A tryptophan on a surface loop, with a phenylalanine two residues along, is the most distinctive feature of this binding site. The target is an Mth938 domain-containing protein from Cyclophyllidea, possibly just one domain of it, and the binder is a nanobody. All structures and outcomes here come from a structural model, so they are plausible predictions that no experiment has checked.

Target sequence: MHASSHFYYPNLFYLLNHTVWSKESKRVTRLVCRQMTSPKILKMSWGSISLEKIGEDGKAVKGEEVVYRDAKVWPGGSCGWDWNKGGTSHWGGITREDVEDLKEKGAEVVVLTRGQWAFLHVPPEVVKELEALNFKVIVERTAPAMETYNKLVTEGHRVAGLFHTTC

Starting nanobody: QVQLQESGGGLVQPGGSLRLSCAASGSSISILNVGWYRQAPGKQRELVAAISTGGNTDYADSVKGRFTISRDNAKNTVYLQMNSLKPEDTAVYYCTAYDEETDPDYWGQGTQVTVSS

In silico complex, binder last:
């Protein structure tokens, strides 16, 4: 038996608690998201991060990449992380707005980075909010977080994250 | 336990210069990432300059080209040279440090910079 199947759900309550008509729409969305691949991080340097490009089928496009200054990533996609939209700052930290759109992307793990020099605050209330929604939340400096993220993706986990590539 | 003490603040006219100092005790500055934050009245603190353990530097856009952060390991001190000062640079400036071997951030008590005619 393949123990690492990304379609395996050991929690029986997932199926029992999710079925009404509006829940059926969410159920279909969950199944589609579980087929999506999280993009691997290909390289990172000061102020730059590149990732696998994810195609319309939700899978990595061989030989293609996307590049951002800072990135949001999720199963099936990525985009640039715009601190102005979330009101993000080093002192105030990652905001609830920064993580809001990651909640419905089919991830089971969320990686939040503190920046390469750990000057980006990650507020405990943001972490607790995600944990209350049953995410596993990982908070690390960006360089070790990249290694952790890629390991989880390689193991078949559905991972989302916020990657800050400067201080 | 690391302690940070800022100095060098004061009153200066627009266009003037100040050099802030952040002296560390209890640990070597060479193993710390050090940053300067500022807090203007009614605003949150913002990171304006940082220097890594390796000596790399980064700056907020609002101060690039005017502020320079540097480190003097012999004096166990980090400096912020502030040139071409503007009234909007008026704030309390705080030194902070991150010890890559521990989790706690360390903070100084702050030094006031006032840019006014």
């Amino acid at each position: 038996m393949h123990a690492s199947s990304h379609f395996y759900y050991p929690n029986l309550f997932y199926l029992l608690n999710h079925t009404v008509w509006s829940k059926e729409s969410k159920r279909v969305t969950r199944l589609v998201c579980r087929q999506m691949t999280s993009p691997k991080i290909l390289k990172m340097s000061w102020g730059s991060i590149s990732l696998e490009k994810i195609g319309e089928d939700g899978k990595a496009v061989k030989g293609e990449e996307v590049v951002y200054r800072d990135a949001k990533v999720w199963p099936g996609g990525s985009c640039g992380w715009d601190w102005n939209k979330g009101g993000t700052s080093h002192w105030g930290g990652i905001t609830r707005e920064d993580v809001e759109d990651l909640k419905e992307k089919g991830a089971e793990v969320v990686v939040l980075t503190r920046g390469q020099w750990a000057f980006l605050h990650v507020p405990p209330e943001v972490v607790k909010e995600l944990e209350a929604l049953n995410f596993k939340v990982i908070v690390e400096r960006t360089a070790p977080a990249m290694e952790t993220y890629n390991k989880l993706v390689t193991e078949g986990h559905r991972v989302a994250g916020l990657f800050h590539t400067t201080c | 336990q690391v302690q940070l003490q800022e100095s060098g603040g004061g009153l200066v006219q627009p266009g003037g210069s100040l050099r802030l100092s952040c002296a560390a005790s209890g640990s070597s500055i060479s193993i710390l990432n050090v940053g300067w934050y500022r807090q203007a009245p009614g605003k949150q603190r913002e990171l304006v300059a940082a220097i890594s353990t390796g000596g790399n530097t980064d700056y907020a856009d609002s101060v690039k080209g005017r502020f320079t952060i540097s480190r003097d390991n012999a004096k166990n001190t980090v400096y912020l040279q502030m040139n071409s000062l503007k009234p909007e640079d008026t704030a309390v400036y705080y030194c902070t440090a991150y010890d890559e071997e521990t989790d706690p951030d360390y903070w100084g008590q702050g030094t006031q910079v006032t840019v006014s005619s």

Numbering runs sequentially along each chain, without an antibody scheme. The target's tryptophan is Trp117, initially touched by the binder's Asn33, Ala50, Ser52, Asn56 and Asp58. The nearby Phe119 meets binder residues including Leu47 and Thr96, while the target's Trp91 rests against framework residues Tyr37, Arg45 and Trp107. Every edit is made in the binder, and each mutant is built from and compared with the best design so far.

## Mutant 1: positions 34, 35 and 56

Changing valine 34 to phenylalanine, glycine 35 to leucine and asparagine 56 to methionine is predicted to be very harmful. Val34 and Gly35 in CDR1 originally graze the target's Phe119, and Asn56 in CDR2 lies against Trp117. The mutant has no reliable binding pose. Crowding near Phe119 is a possible cause, but the edits cannot be judged separately.

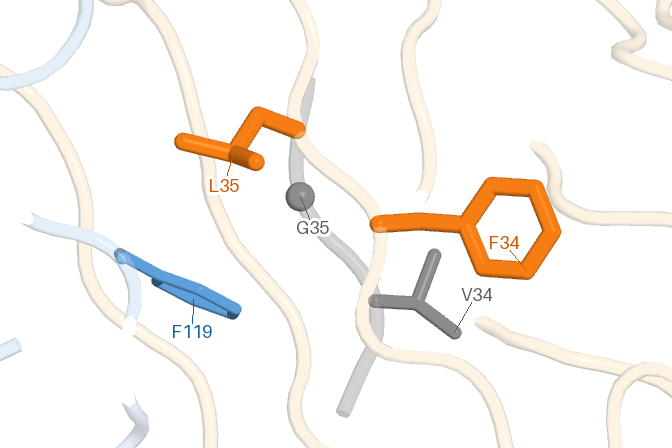
Glycine 35 to leucine and valine 34 to phenylalanine near Phe119, with old side chains gray, new ones orange and target residues blue. Dashes in these pictures mark polar contacts in a single prediction; a bond that most other predictions lack is treated as absent in the text.

## Mutant 2: position 103

Changing aspartate 103 to glycine is predicted to be harmless, though it brings no gain and is not kept. This CDR3 residue only brushes the target's Arg114 before and after, so the acid apparently contributes little at this stage.

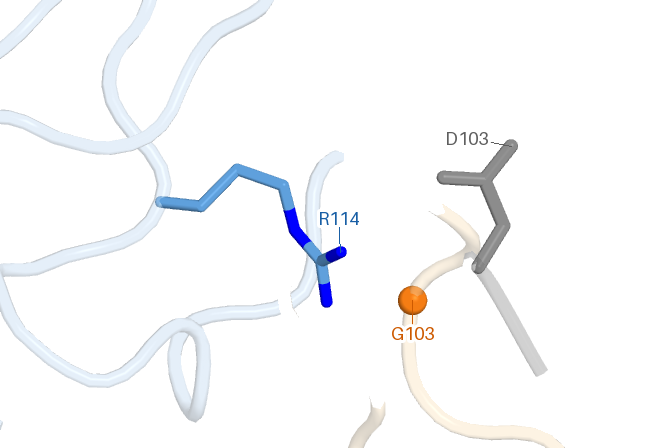
Aspartate 103 to glycine, beside the target's Arg114.

## Mutant 3: position 50

With alanine 50 changed to glutamate, the design underperforms badly in silico. Ala50 in CDR2 nestles against the target's Trp117 and Phe119, whereas the mutant finds no convincing pose. A longer, charged side chain probably fits poorly against these rings.

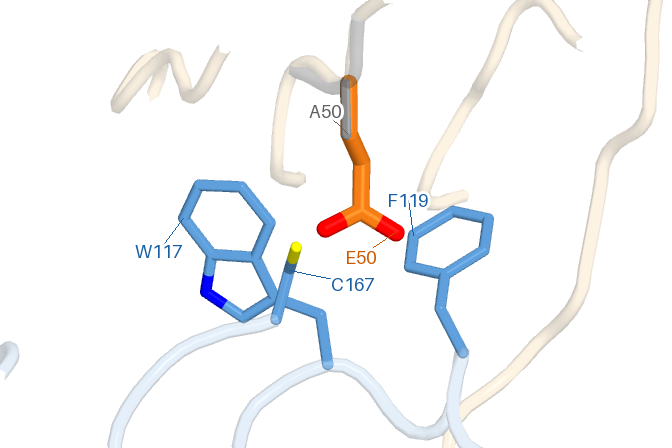
Alanine 50 to glutamate, overlaid on the earlier pose with the target's Trp117, Phe119 and Cys167.

## Mutant 4: position 103

Changing aspartate 103 to phenylalanine makes no real difference in silico. In place of a glancing contact with the target's Arg114, the new ring lies against Arg141. Aromatic rings often pair well with arginine, but this contact yields no net benefit, and Asp103 stays.

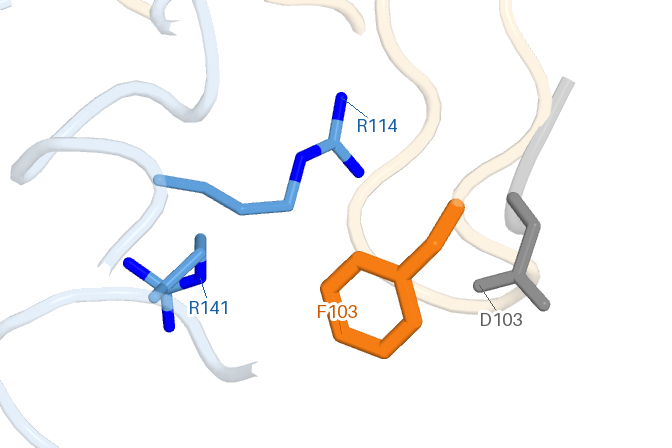
Aspartate 103 to phenylalanine, with the target's Arg114 and Arg141.

## Mutant 5: position 58

The edit of aspartate 58 to tryptophan is predicted to be helpful. Asp58 in CDR2 touches the target's Trp46 and Trp117; tryptophan keeps these partners and also reaches His90 and Cys167. Its broad ring likely covers this largely aromatic patch better than a short acid can. Elsewhere, the binder's Asp105 gains a salt bridge to the target's Arg114. This mutant becomes the best design so far.

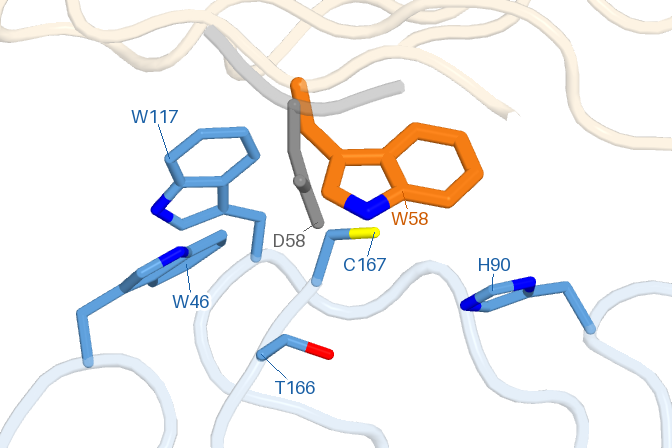
Aspartate 58 to tryptophan, among the target's Trp46, His90, Trp117, Thr166 and Cys167.

## Mutant 6: positions 32, 33 and 101

A mutant combining leucine 32 to phenylalanine, asparagine 33 to tyrosine and glutamate 101 to valine underperforms in silico. Positions 32 and 101 have no lasting target contact before or after. Tyr33 in CDR1 retains the asparagine's contacts with the target's Trp117 and Phe119 and adds Cys167, but the nanobody docks differently. These contacts do not explain the loss, and the edits are dropped.

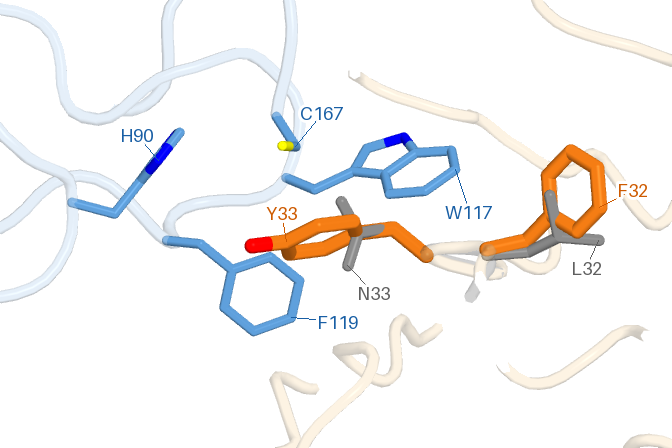
Asparagine 33 to tyrosine and leucine 32 to phenylalanine, with the old binder overlaid on the new pose near the target's His90, Trp117, Phe119 and Cys167.

## Mutant 7: positions 33, 56 and 105

Together, asparagine 33 to tyrosine, asparagine 56 to glutamate and aspartate 105 to phenylalanine are predicted to be very helpful. Tyr33 still meets the target's Trp117 and Phe119, and Glu56 still meets Trp117. Position 105 in CDR3 trades its salt bridge with Arg114 for nonpolar contact with Ala118 and Phe119, while the binder's Asp103 takes over that salt bridge. The binder's Tyr37 loses its hydrogen bond to the Phe119 backbone, and Thr96 loses touch with the same residue.

More aromatic cover on this loop may outweigh those losses. No single edit can take the credit, however, and Tyr33 also appears in the unsuccessful mutant 6. All three edits are carried forward.

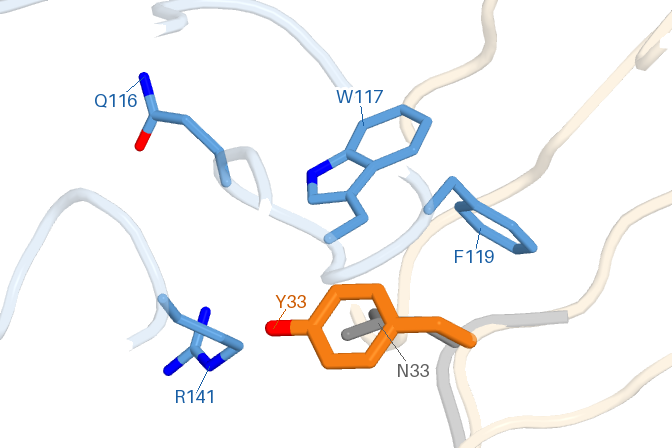
Asparagine 33 to tyrosine, with the target's Gln116, Trp117, Phe119 and Arg141.

## Mutant 8: position 104

Changing proline 104 to serine gives a mutant that outperforms the best design so far in silico. Neither residue makes steady contact with the target, so the effect is probably indirect: removing proline's backbone constraint may let CDR3 settle differently. The binder's Thr96 returns to the target's Phe119 and Glu100 comes to rest against Arg141, although Tyr98 leaves Arg114. Ser104 is kept.

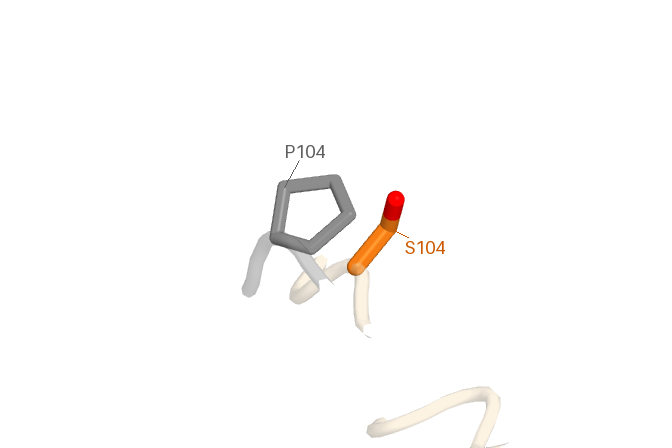
Proline 104 to serine, with no target residue close enough to be drawn.

## Mutant 9: positions 33, 98 and 100

The combination of tyrosine 33 to aspartate, tyrosine 98 to isoleucine and glutamate 100 to tyrosine is predicted to be strongly harmful. Asp33 keeps the target's Trp117 but loses Phe119. Ile98 keeps Ala118 and exchanges Arg141 for Phe119. Tyr100 still touches Arg141 but cannot form the glutamate's salt bridge. The binder's Gln44, Thr96 and Phe105 also lose contacts, with Trp91, Phe119 and Ala118 respectively. Lost ring contact and lost charge pairing could both contribute.

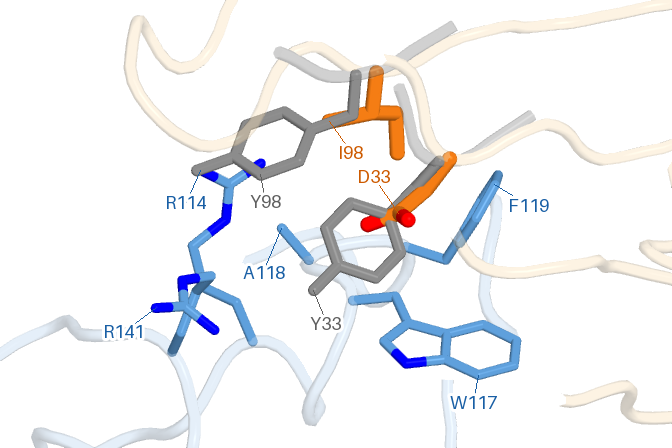
Tyrosine 98 to isoleucine and tyrosine 33 to aspartate, with the target's Arg114, Trp117, Ala118, Phe119 and Arg141.

## Mutant 10: position 35

Changing glycine 35 to asparagine causes the design to underperform severely in silico. Glycine hardly reaches the target's Phe119, whereas asparagine presses against it. The binder's Tyr98 also gains contact with that ring, but Leu47 and Thr96 lose it, and Gln44 leaves the target's Trp91. Glycine probably leaves the room Phe119 needs, which would also fit the result with leucine in mutant 1.

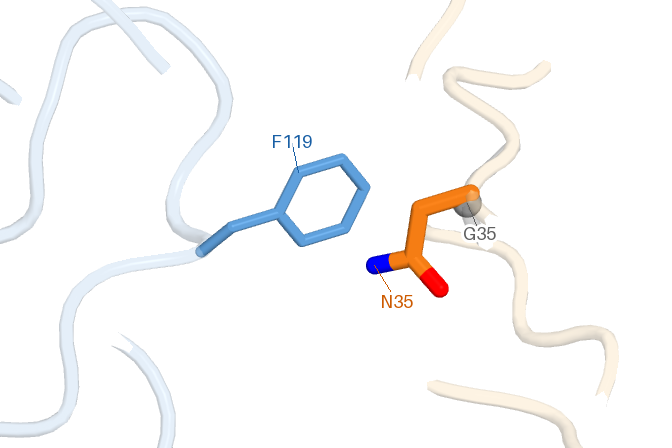
Glycine 35 to asparagine, beside the target's Phe119.

## Mutant 11: position 56

The edit of glutamate 56 to leucine is predicted to be harmless, with no advantage. Leucine keeps contact with the target's Trp117 and adds Trp46, while the binder's Gln44 gains a hydrogen bond to Ser89. An acid and a hydrocarbon serve about equally well, suggesting a tolerant position. Glu56 remains.

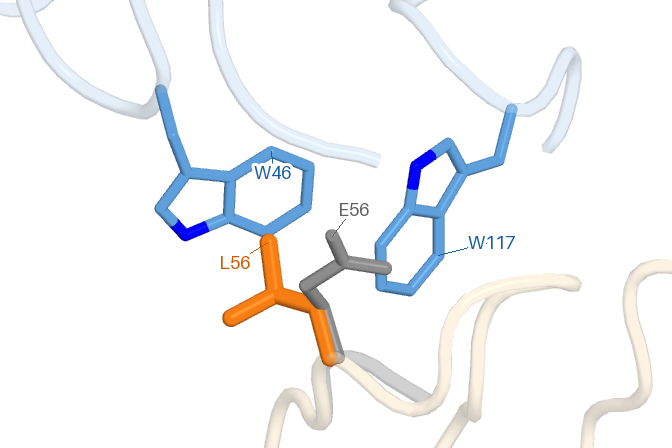
Glutamate 56 to leucine, with the target's Trp46 and Trp117.

## Mutant 12: positions 33, 56 and 98

Changing tyrosine 33 to tryptophan, glutamate 56 to aspartate and tyrosine 98 to tryptophan is predicted to be highly harmful. The pose shifts: position 33 moves from the target's Trp117 and Phe119 to Trp46, position 56 loses Trp117, and position 98 leaves Ala118 and Arg141 for Gln116. The binder's Leu47 and Phe105 now meet Trp117, but Tyr37 and Arg45 lose the target's Trp91, and Leu47 loses His90. The larger rings may push the framework out of place, though the shorter acid could also matter.

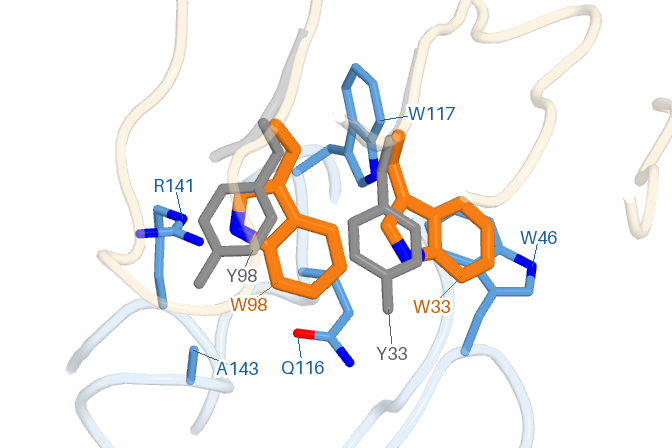
Tyrosine 98 and tyrosine 33 to tryptophan, with the old binder overlaid on the new pose near the target's Trp46, Gln116, Trp117, Arg141 and Ala143.

## Mutant 13: positions 52, 58 and 105

With serine 52 to glycine, tryptophan 58 to aspartate and phenylalanine 105 to asparagine, the design underperforms in silico. Gly52 in CDR2 keeps only a trace of the serine's contact with the target's Trp117. Asp58 retains Trp46 and Cys167 but loses His90 and Trp117. Asn105 gives up Ala118 and Phe119 for a hydrogen bond to Arg114. The binder's Tyr33 loses Phe119, while Tyr37 gains His90 and recovers its hydrogen bond to the Phe119 backbone. The polar gains seem insufficient to replace the lost ring contacts, in line with mutant 5.

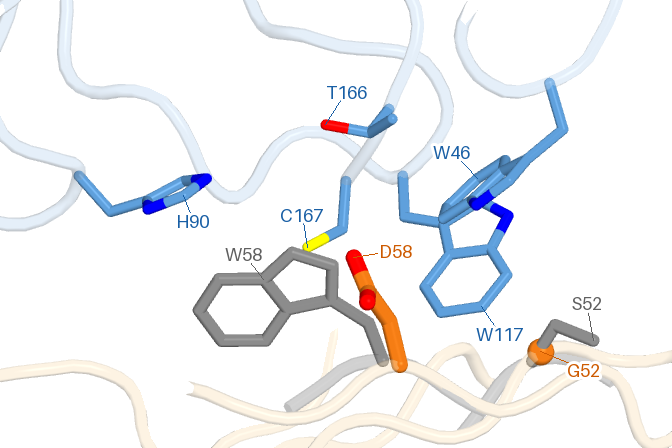
Tryptophan 58 to aspartate and serine 52 to glycine, with the target's Trp46, His90, Trp117, Thr166 and Cys167.

## Mutant 14: position 52

The edit of serine 52 to tyrosine is predicted to be very harmful. Serine sits against the target's Trp117, but the mutant adopts another pose, with Tyr52 touching Phe119 and hydrogen bonding to Trp91. The original arrangement probably lacks space for a ring here.

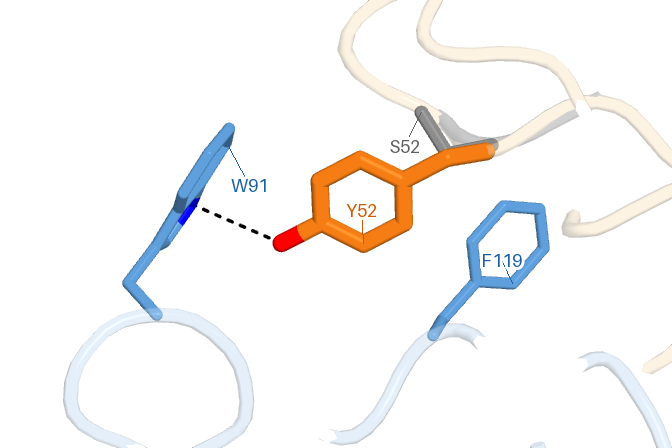
Serine 52 to tyrosine, with the old binder overlaid on the new pose near the target's Trp91 and Phe119.

## Mutant 15: position 50

Changing alanine 50 to tyrosine yields a mutant that underperforms by a wide margin in silico. Alanine's fit against the target's Trp117 and Phe119 gives way to no dependable pose. Since both an acid and an aromatic residue fare poorly here, size is the likely problem.

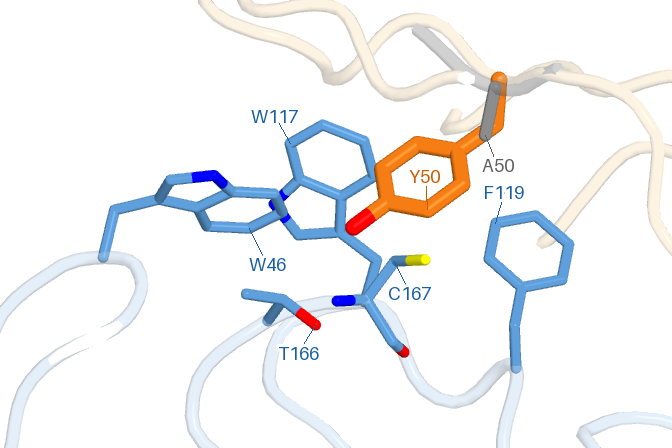
Alanine 50 to tyrosine, overlaid on the earlier pose with the target's Trp46, Trp117, Phe119, Thr166 and Cys167.

## What this target wants

The best design overall is mutant 8, carrying Tyr33, Glu56, Trp58, Ser104 and Phe105. It far outperforms the starting nanobody in silico, and its interface is modelled with confidence.

Final nanobody: QVQLQESGGGLVQPGGSLRLSCAASGSSISILYVGWYRQAPGKQRELVAAISTGGETWYADSVKGRFTISRDNAKNTVYLQMNSLKPEDTAVYYCTAYDEETDSFYWGQGTQVTVSS

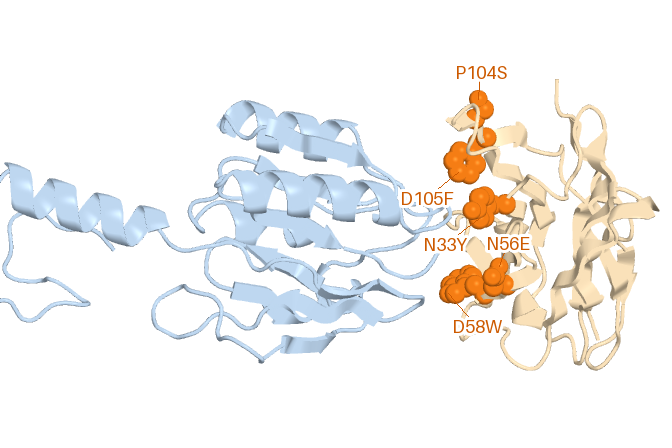
The final complex, with the target pale blue, the binder pale orange and side chains that differ from the start shown as orange spheres.

The predictions favor aromatic side chains around the target's Trp117 and Phe119, where there is room for them. The clearest case is the binder's Trp58, which spans the target's Trp46, His90, Trp117 and Cys167. Tyr33 against Trp117 and Phe119, and Phe105 against Ala118 and Phe119, are supported only as part of a combination.

Nearby, the predictions favor keeping the binder's Gly35, Ala50 and Ser52 small, while position 56 accepts glutamate or leucine. In CDR3, serine is preferred over proline at 104. Tyr98 lies against the target's Ala118 and Arg141, and Glu100 and Asp103 pair with Arg141 and Arg114, although Asp103 is replaceable in the starting design. The framework's Tyr37, Gln44, Arg45 and Trp107 hold the target's Trp91, with Leu47 against His90 and Phe119. The changes to avoid are added bulk at 35, 50 or 52, and combinations that strip away ring contacts or displace this framework surface.